# A nanobody against a Rhodococcus thioesterase

The surface that this nanobody covers on a Rhodococcus thioesterase is built from strands and their adjoining loops. A stretch rich in arginine and proline forms one part, and leucine and tryptophan add hydrophobic surface. The target's C-terminal loop contributes small side chains, backbone groups and an aspartate.

Target sequence: MFERWRAVYDPKPWREVRPPRPVTIDVSAAMAHHGGRAANDLPLRVRAEGLDLDVQVPGLLHAWARTSRGEWLASCTFTIPTGNKLGSLEVTHWCPAAAVTAADQA

Starting nanobody sequence: QLQLVESGGGLVQAGGSLRLSCTASGSTYTMGWFRQGPGKEREFVASIYVSSGLTYYVDSVKGRFTISRDNAKNTLYLQMNSLKSEDTAVYYCAAYTGPSLFAEPHWGKGTRVTVSS

Co-folded model of the target and the binder:
């Protein structure tokens, strides 16, 4: 994963998590987005079939990477449901550390 | 030190079922099952959070495997149904004793599951 990232000093600015660790993802925090329109202003089918960002979901943590601002990003795999729960999207995404927790503490 | 003791592995025909058990000697925060097939890296199978009971499964086992826990016995279970040859592996119990995302899990010694066709 980090073959092209040369790091000369410890601690390294990246760490693989092998095997991947179970985590909980705050989807709205993980998916950098503008706030959007209020739900009451949208057609029912958009609210039903669009991705529900207002959930916390289980996922897998694969790695950490440090930014030049000194913060950590977490590479995670998780599944985002639709509003009606009839659809879903599995993603692997570099999340802010604040979006990722070790437990289902909502 | 936290100790994890697995049992329940064995030889089973494809389509069959097994139930794995793992007893922990102390308090745990998150527990899970991982497996390592021949020539492969250890991979995640399923997890359960001790306090909430929230579970998570890898896609390849969803609908076939069920993770559960008996809090009174401090014992983790994996019910494996509709077994396939690709489920052949050594199954490891893992436990995390705190909320740190940088801490390594505690591992059991593993129990072997062989699925014959």
């Amino acid at each position: 994963m980090f073959e092209r990232w040369r790091a000369v000093y410890d601690p390294k600015p990246w760490r693989e998590v092998r095997p991947p660790r179970p985590v909980t993802i705050d989807v709205s925090a993980a998916m950098a987005h503008h706030g959007g329109r209020a739900a009451n202003d949208l057609p029912l089918r958009v609210r039903a079939e669009g991705l529900d960002l207002d959930v916390q979901v289980p996922g897998l943590l694969h790695a950490w990477a440090r930014t030049s601002r000194g913060e950590w990003l977490a590479s995670c795999t998780f599944t985002i449901p639709t509003g009606n729960k009839l659809g879903s999207l599995e993603v692997t995404h570099w999340c802010p550390a604040a979006a990722v927790t070790a437990a289902d503490q909502a | 030190q936290l100790q994890l003791v697995e049992s329940g592995g064995g030889l089973v025909q494809a389509g069959g079922s097994l139930r794995l058990s793992c007893t922990a000697s102390g308090s745990t925060y998150t527990m899970g099952w991982f497996r390592q097939g021949p020539g492969k890296e250890r991979e995640f199978v399923a997890s359960i959070y001790v306090s909430s009971g929230l579970t998570y499964y890898v896609d390849s086992v969803k609908g076939r495997f069920t993770i559960s826990r008996d809090n009174a016995k401090n014992t983790l279970y994996l019910q494996m149904n509709s077994l396939k040859s690709e489920d052949t592996a050594v199954y490891y119990c893992a436990a995390y004793t705190g909320p740190s995302l940088f801490a390594e899990p505690h591992w059991g010694k593993g129990t072997r599951v062989t699925v014959s066709s």

All structures and effects on binding described here come from computation, not experiment. Residues are numbered sequentially along each chain rather than by an antibody scheme. Each mutant is made from, and compared with, the current lead, which is initially the starting nanobody.

## Y56N

Relative to the current lead, Y56N is predicted to leave complex formation essentially unaffected. Binder Y56 lies against target P58, G59 and L60. Asparagine keeps the P58 contact and hydrogen-bonds to the G59 backbone, which may offset the lost packing. The lead keeps tyrosine.

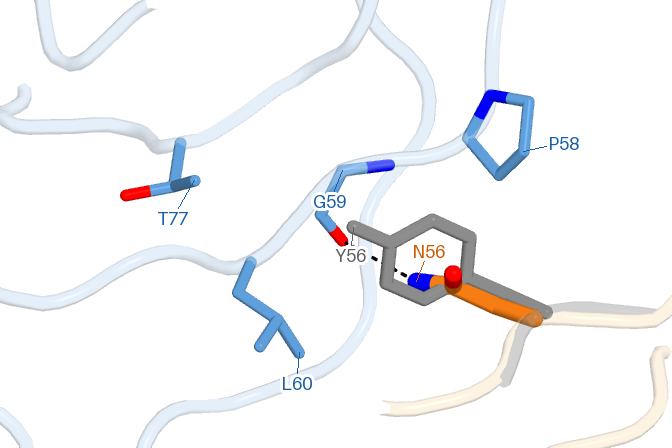
Y56N beside target P58, G59 and L60, with the old side chain gray, the new one orange and target residues blue. Dashes in these pictures mark polar contacts in a single prediction; the description keeps to bonds found in a majority of the models.

## Y56V

When introduced into this binder, Y56V impairs predicted binding and is set aside. Valine cannot be placed reliably, so the cause is uncertain. Short, branched and nonpolar, it may neither span target P58 to L60 as tyrosine does nor compensate with a hydrogen bond.

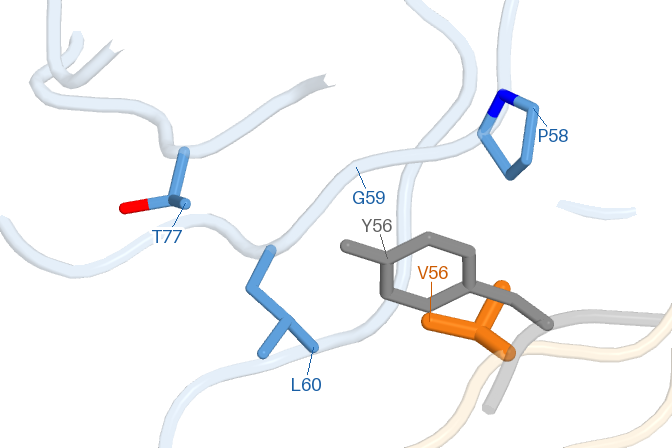
Y56V with target P58, G59, L60 and T77.

## Y29F/T30V/Y96H

In the Y29F/T30V/Y96H mutant, predicted recognition of the target is far poorer. In the lead, which is retained, Y29 rests on target A103, T30 grazes target P22 and A102, and Y96 lies against target R21 and P22. The mutant has no dependable pose, and this comparison cannot divide the loss among its changes.

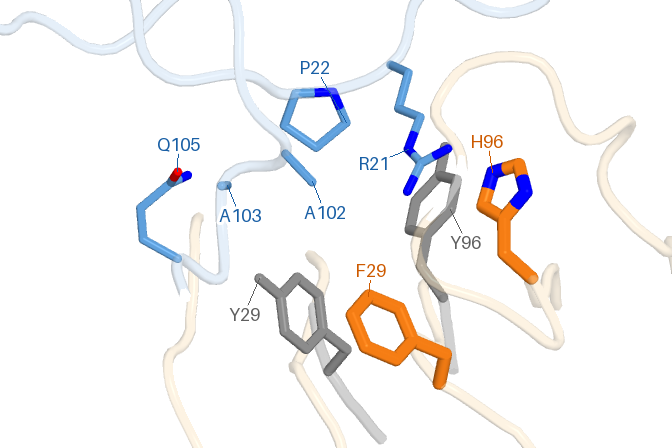
Y96H and Y29F near target R21, P22, A102 and A103.

## S51H/S52Y/Y96H

Compared with the current lead, S51H/S52Y/Y96H is expected to disfavor complex formation. Binder S51 brushes target D104, and binder S52 hydrogen-bonds to it. Bulky rings could disturb this polar contact, but position 96 changes too and the mutant's placement is uncertain. None of the changes is kept.

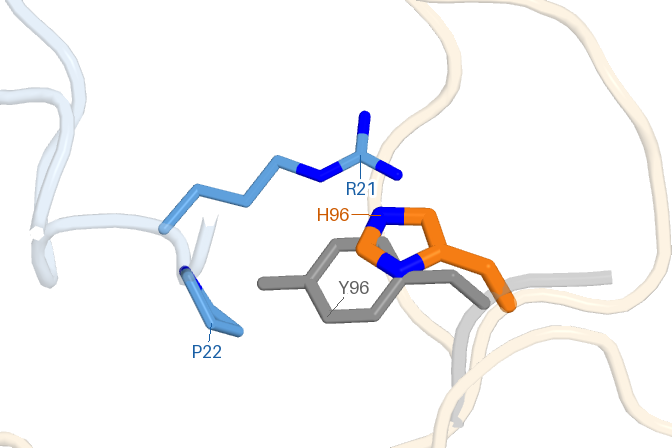
Y96H near target R21 and P22, with the mutant laid onto the earlier design's pose.

## Y56W

Introducing Y56W has no appreciable effect on modelled binding. Tryptophan covers target P58, G59 and L60 just as tyrosine does, suggesting that the patch accepts a larger ring without rewarding it. Tyrosine stays.

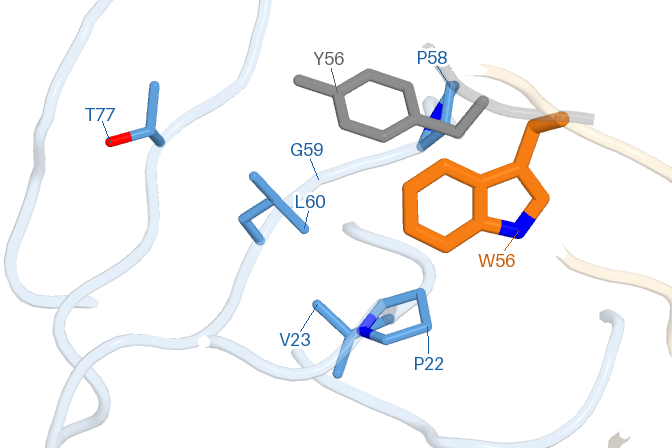
Y56W with target P58, G59, L60 and their neighbors.

## F102P

With F102P, computed recognition is far poorer, and the lead stands. Binder F102 contacts target R15 and W64, and its backbone hydrogen-bonds to R15. Proline removes the aromatic ring and restricts the backbone, so it may distort the binding loop, although there is no reliable pose to confirm this.

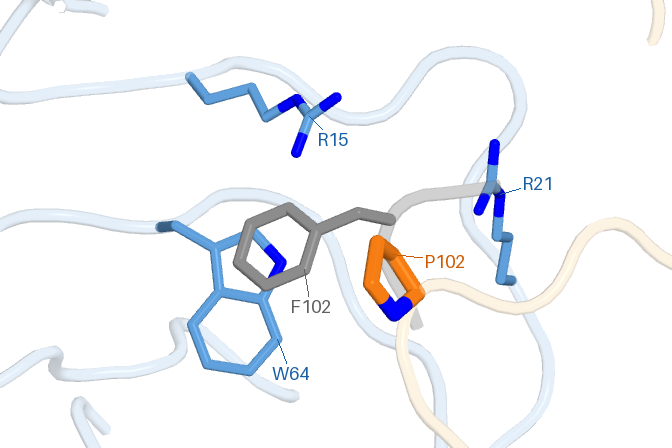
F102P with target R15, R21 and W64.

## Y96H

Relative to the current lead, Y96H alone is predicted to disfavor complex formation and is not adopted. Its pose is unresolved, but the smaller, more polar histidine plausibly covers target R21 and P22 less well than tyrosine. This change could account for some of the loss in both earlier mutants that contain it.

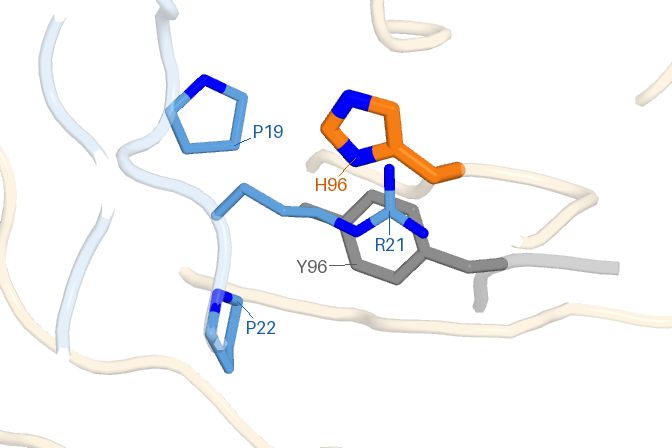
Y96H with target P19, R21 and P22.

## Y96W

When introduced into this binder, Y96W improves predicted binding, and the mutant becomes the current lead. Tryptophan meets the same target residues as tyrosine, R21 and P22. Its broader ring may fit the arginine and proline better in this setting, though contacts also shift elsewhere. Binder L54 reaches target P58, while binder F102 loses its packing and backbone hydrogen bond with target R15.

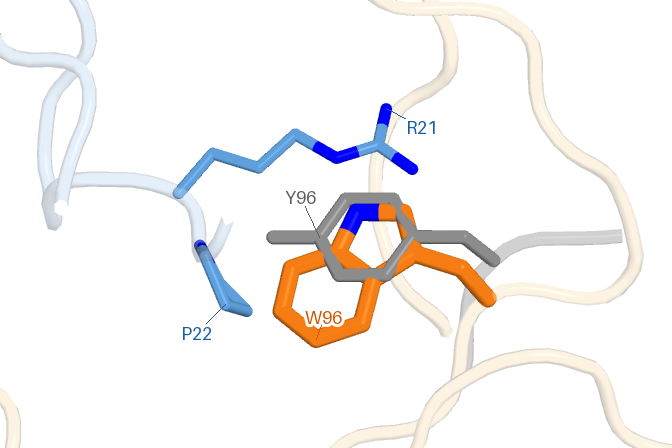
Y96W beside target R21 and P22.

## S47I

In the S47I mutant, modelled recognition is poorer, so serine stays. Either side chain touches target P22, but the surroundings differ. Binder Y49 and F102 regain hydrogen bonds to target V23 and R15, respectively. Meanwhile binder Y29 loses its bond to the target D104 backbone, and binder Y49 and L54 leave target A102 and P58. The bulkier isoleucine may nudge the nanobody into a less favorable position.

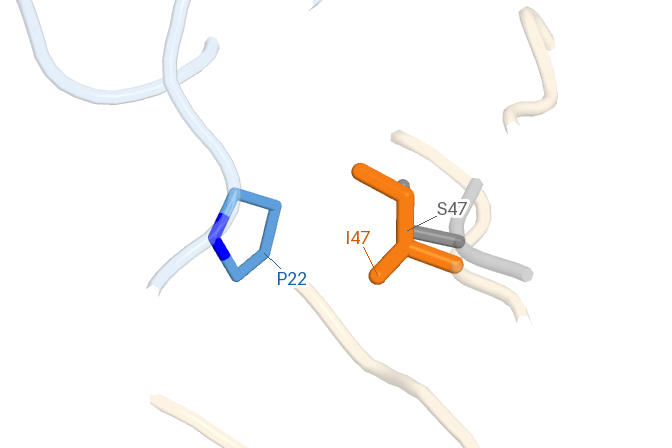
S47I beside target P22.

## P99T

Against the current lead, P99T is expected to leave complex formation much the same, and it is not adopted here. Proline only skims target R21, A102 and A103, and threonine skims A102 alone. Shifts elsewhere appear to cancel: among them, binder F102 regains contact with target R15, while binder S52 loses its hydrogen bond to target D104.

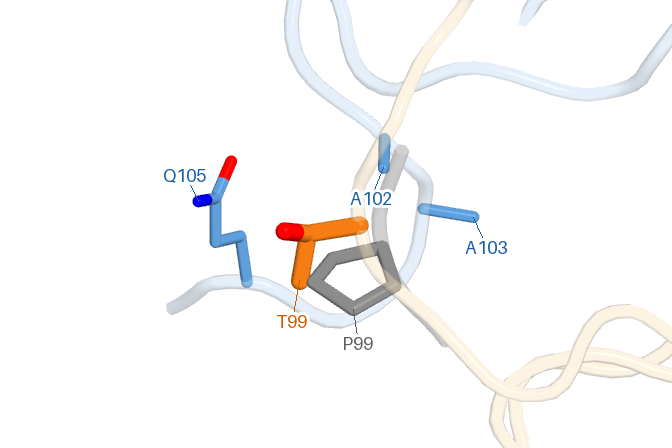
P99T with target A102, A103 and Q105.

## Y29N/P99T/F102E

Introduced together, Y29N/P99T/F102E improve computed binding, and all three pass into the current lead. Where binder F102 only grazes target R15 and R21, glutamate lies against R15 and forms a salt bridge with it. Binder N29 gives up tyrosine's packing on target A103 and D104 and its bond to the D104 backbone, while binder T99 remains peripheral.

Elsewhere, binder L101 gains contact with target R21, and binder Y49 moves its hydrogen bond from target T24 to the V23 backbone. The new charge pair is an attractive explanation for the gain, but this mutant does not isolate it.

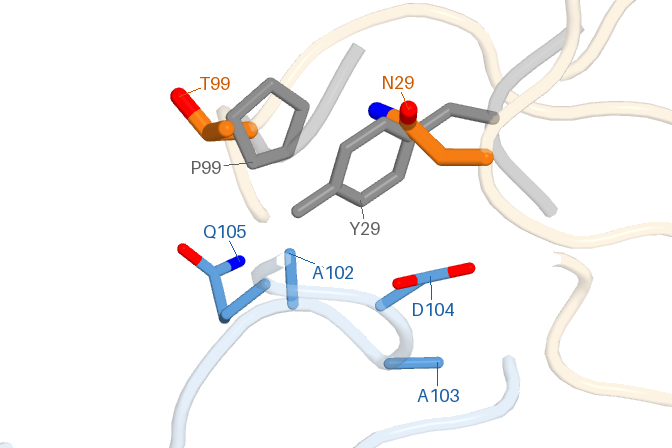
Y29N and P99T with target A102, A103, D104 and Q105.

## W96Y

In the W96Y mutant, predicted recognition is intact. Both rings lie against target R21 and P22, so tryptophan's earlier advantage seems to depend on the surrounding sequence. The lead keeps W96.

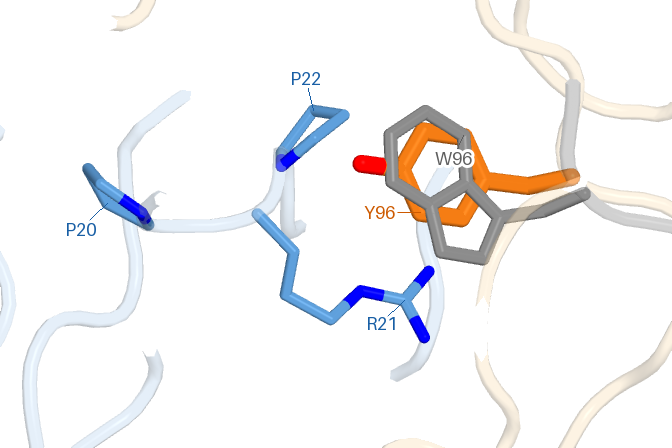
W96Y with target P20, R21 and P22.

## N29Y

Relative to the current lead, N29Y leaves modelled complex formation about the same, and asparagine is retained. Asparagine only brushes target D104, and tyrosine finds no lasting contact. Since P99T alone is also neutral, F102E becomes the likeliest source of the gain from Y29N/P99T/F102E.

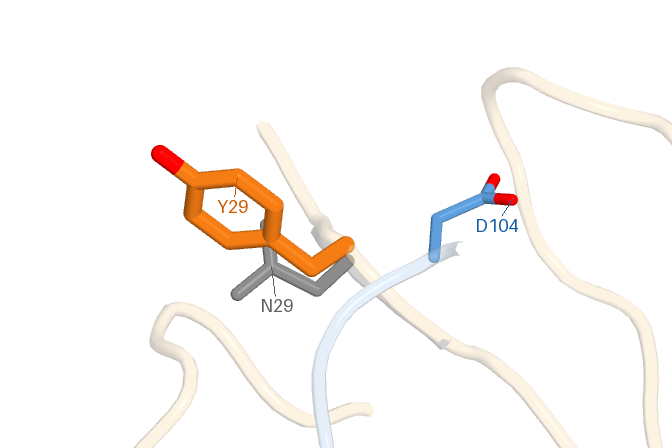
N29Y near target D104.

## V50F

Placing V50F in this binder has little effect on predicted binding, and the change is not kept. Valine has no persistent partner on the target, whereas phenylalanine hydrogen-bonds through its backbone to target D104. The ring itself finds nothing to cover, which may be why its bulk brings no benefit.

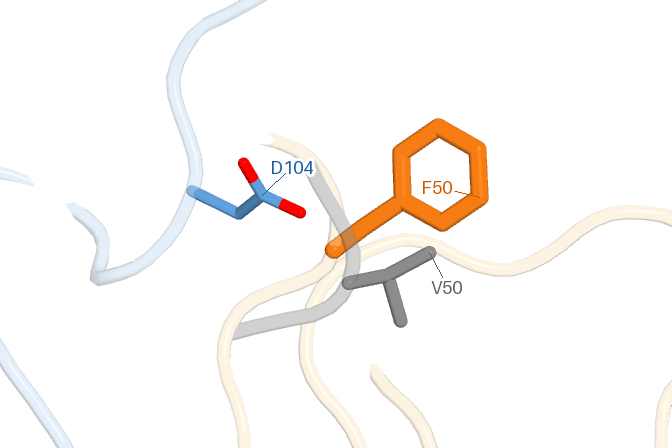
V50F near target D104.

## N29F/Y49L/L54D

In the N29F/Y49L/L54D mutant, computed recognition is poorer. Leucine at binder position 49 still touches target A103 but lacks tyrosine's contact with target P58 and its hydrogen bond to the V23 backbone. Binder F29 and D54 gain contacts with target D104 and P58, respectively, and new hydrogen bonds to target D104 and R21 form elsewhere. Losing Y49 may outweigh these additions, though the changes are not separated. The lead is unchanged.

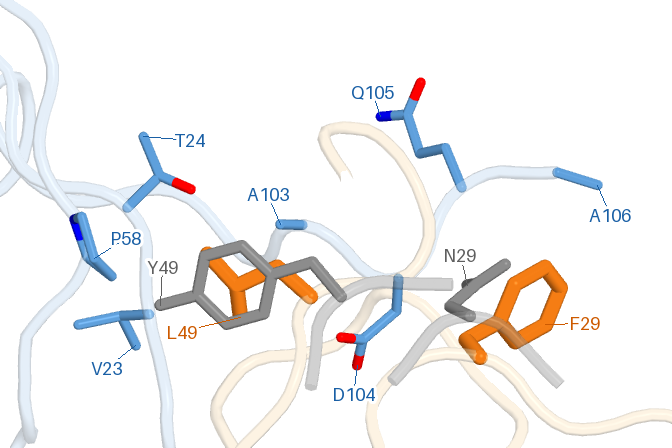
Y49L and N29F with target V23, T24, P58, A103 and D104.

## T30L

Compared with the current lead, T30L is predicted to favor complex formation and is carried forward. Threonine touches target P22 and A103, whereas leucine rests on P22 alone, where its hydrocarbon side chain may better match the proline ring.

Nearby adjustments could also contribute. Binder F44 gains contact with target P22, and binder N29 hydrogen-bonds to the target A102 backbone. Binder Y49 now packs against target V23, giving up its hydrogen bond there and its contact with target P58.

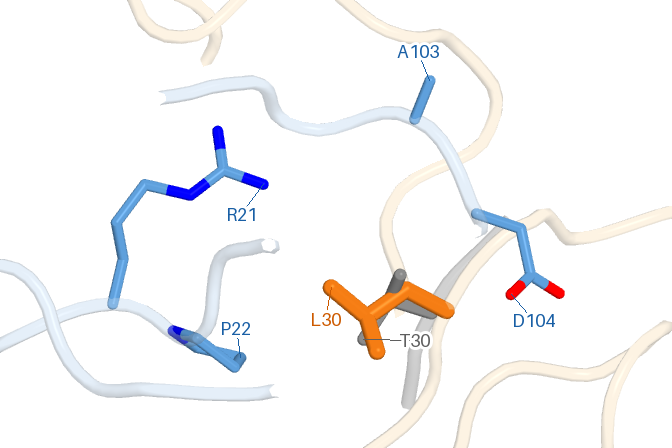
T30L with target R21, P22, A103 and D104.

## L54E/Y56S/L101I

When introduced into this binder, L54E/Y56S/L101I impairs modelled binding and is set aside. Binder E54 loses leucine's contact with target Q105, and binder S56 reaches only P58 of the target's P58 to L60 patch. Binder I101 stays in leucine's site by target W64, V100, T101 and A102, adding V23 and L61 and exchanging packing on R21 for a backbone hydrogen bond. Reduced coverage at binder positions 54 and 56 is a plausible cause, but binder N29 and Y49 also lose hydrogen bonds.

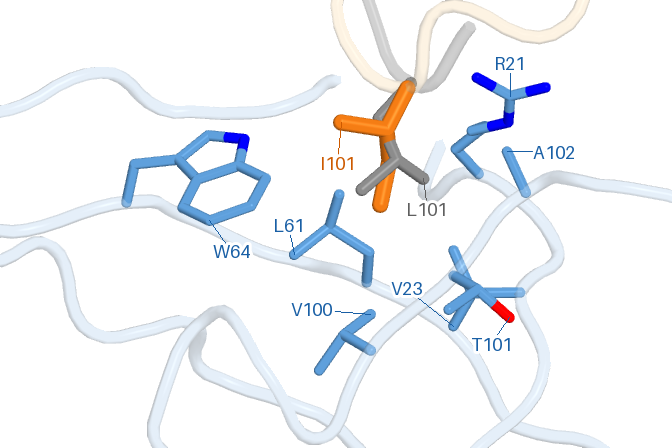
L101I among target R21, V23, L61, W64 and V100.

## Y49N/S52N/L101W

With Y49N/S52N/L101W, predicted recognition is far poorer, and the lead stands. Binder Y49 lies against target V23 and A102 to D104 while hydrogen-bonding to T24 and A102. Asparagine replaces all this with a bond to the target A103 backbone. Binder N52 loses serine's hydrogen bonding to target D104, and the salt bridge from binder K62 to target E90 disappears.

Binder W101 still occupies the site by target W64, although it no longer touches target R21. The broken polar network probably matters, but a cost from tryptophan's bulk cannot be excluded.

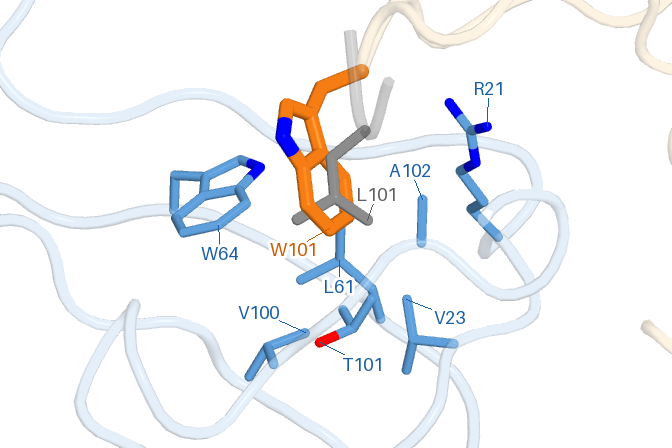
L101W among target R21, V23, L61, W64 and V100.

## Y49I

Relative to the current lead, Y49I is expected to disfavor complex formation and is not kept. Of tyrosine's contacts, isoleucine retains only target A103. Hydrogen bonds from binder N29 to target A102 and from binder S52 to target D104 also vanish. Tyrosine's reach and hydroxyl group thus appear both to bridge the target's strand and C-terminal loop and to steady neighboring contacts.

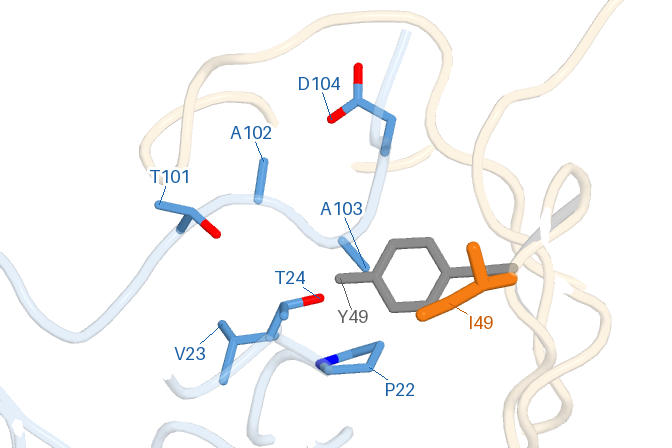
Y49I with target V23, T24, A102, A103 and D104.

## Y29N/T30L/Y96W/P99T/F102E

The highest-ranked design in the series carries Y29N/T30L/Y96W/P99T/F102E. Its predicted binding is far better than that of the starting nanobody, and its interface is modelled with confidence.

Final nanobody sequence: QLQLVESGGGLVQAGGSLRLSCTASGSTNLMGWFRQGPGKEREFVASIYVSSGLTYYVDSVKGRFTISRDNAKNTLYLQMNSLKSEDTAVYYCAAWTGTSLEAEPHWGKGTRVTVSS

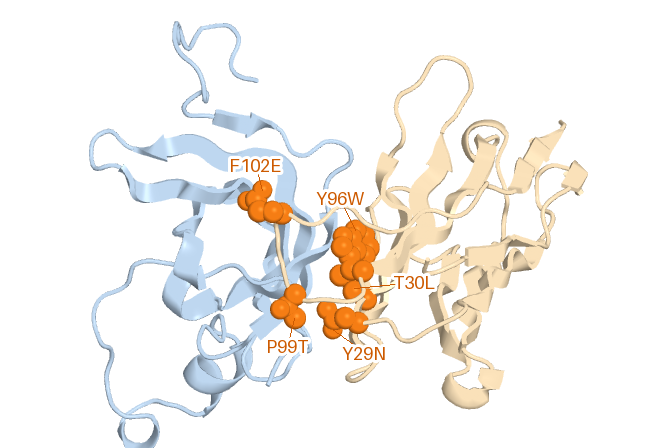
The whole final complex, with the target pale blue, the binder pale orange and side chains that differ from the start as orange spheres.

## What this target wants from a binder

The predictions favor nonpolar cover over target R21 and P22. Leucine at binder position 30 meets the proline, and a large aromatic ring at 96 meets both residues, with tryptophan matching or exceeding tyrosine depending on context. Glutamate at binder position 102 appears to suit target R15, although its benefit is inferred rather than isolated.

Along the target's C-terminal loop, the predictions favor tyrosine at binder position 49, which links that loop to target V23 and T24. The best design also keeps binder S52 against target D104 and binder L101 by target W64, though neither is varied alone. Binder position 56 accepts an aromatic ring across target P58 to L60, or an asparagine that bonds to the backbone there. Binder positions 29, 50 and 99 tolerate the single changes examined.

The predictions argue against proline at binder position 102, histidine at 96, valine at 56 and isoleucine at 47 or 49. An added contact is not enough to improve modelled binding, so each change is best judged together with the packing and hydrogen bonds it displaces.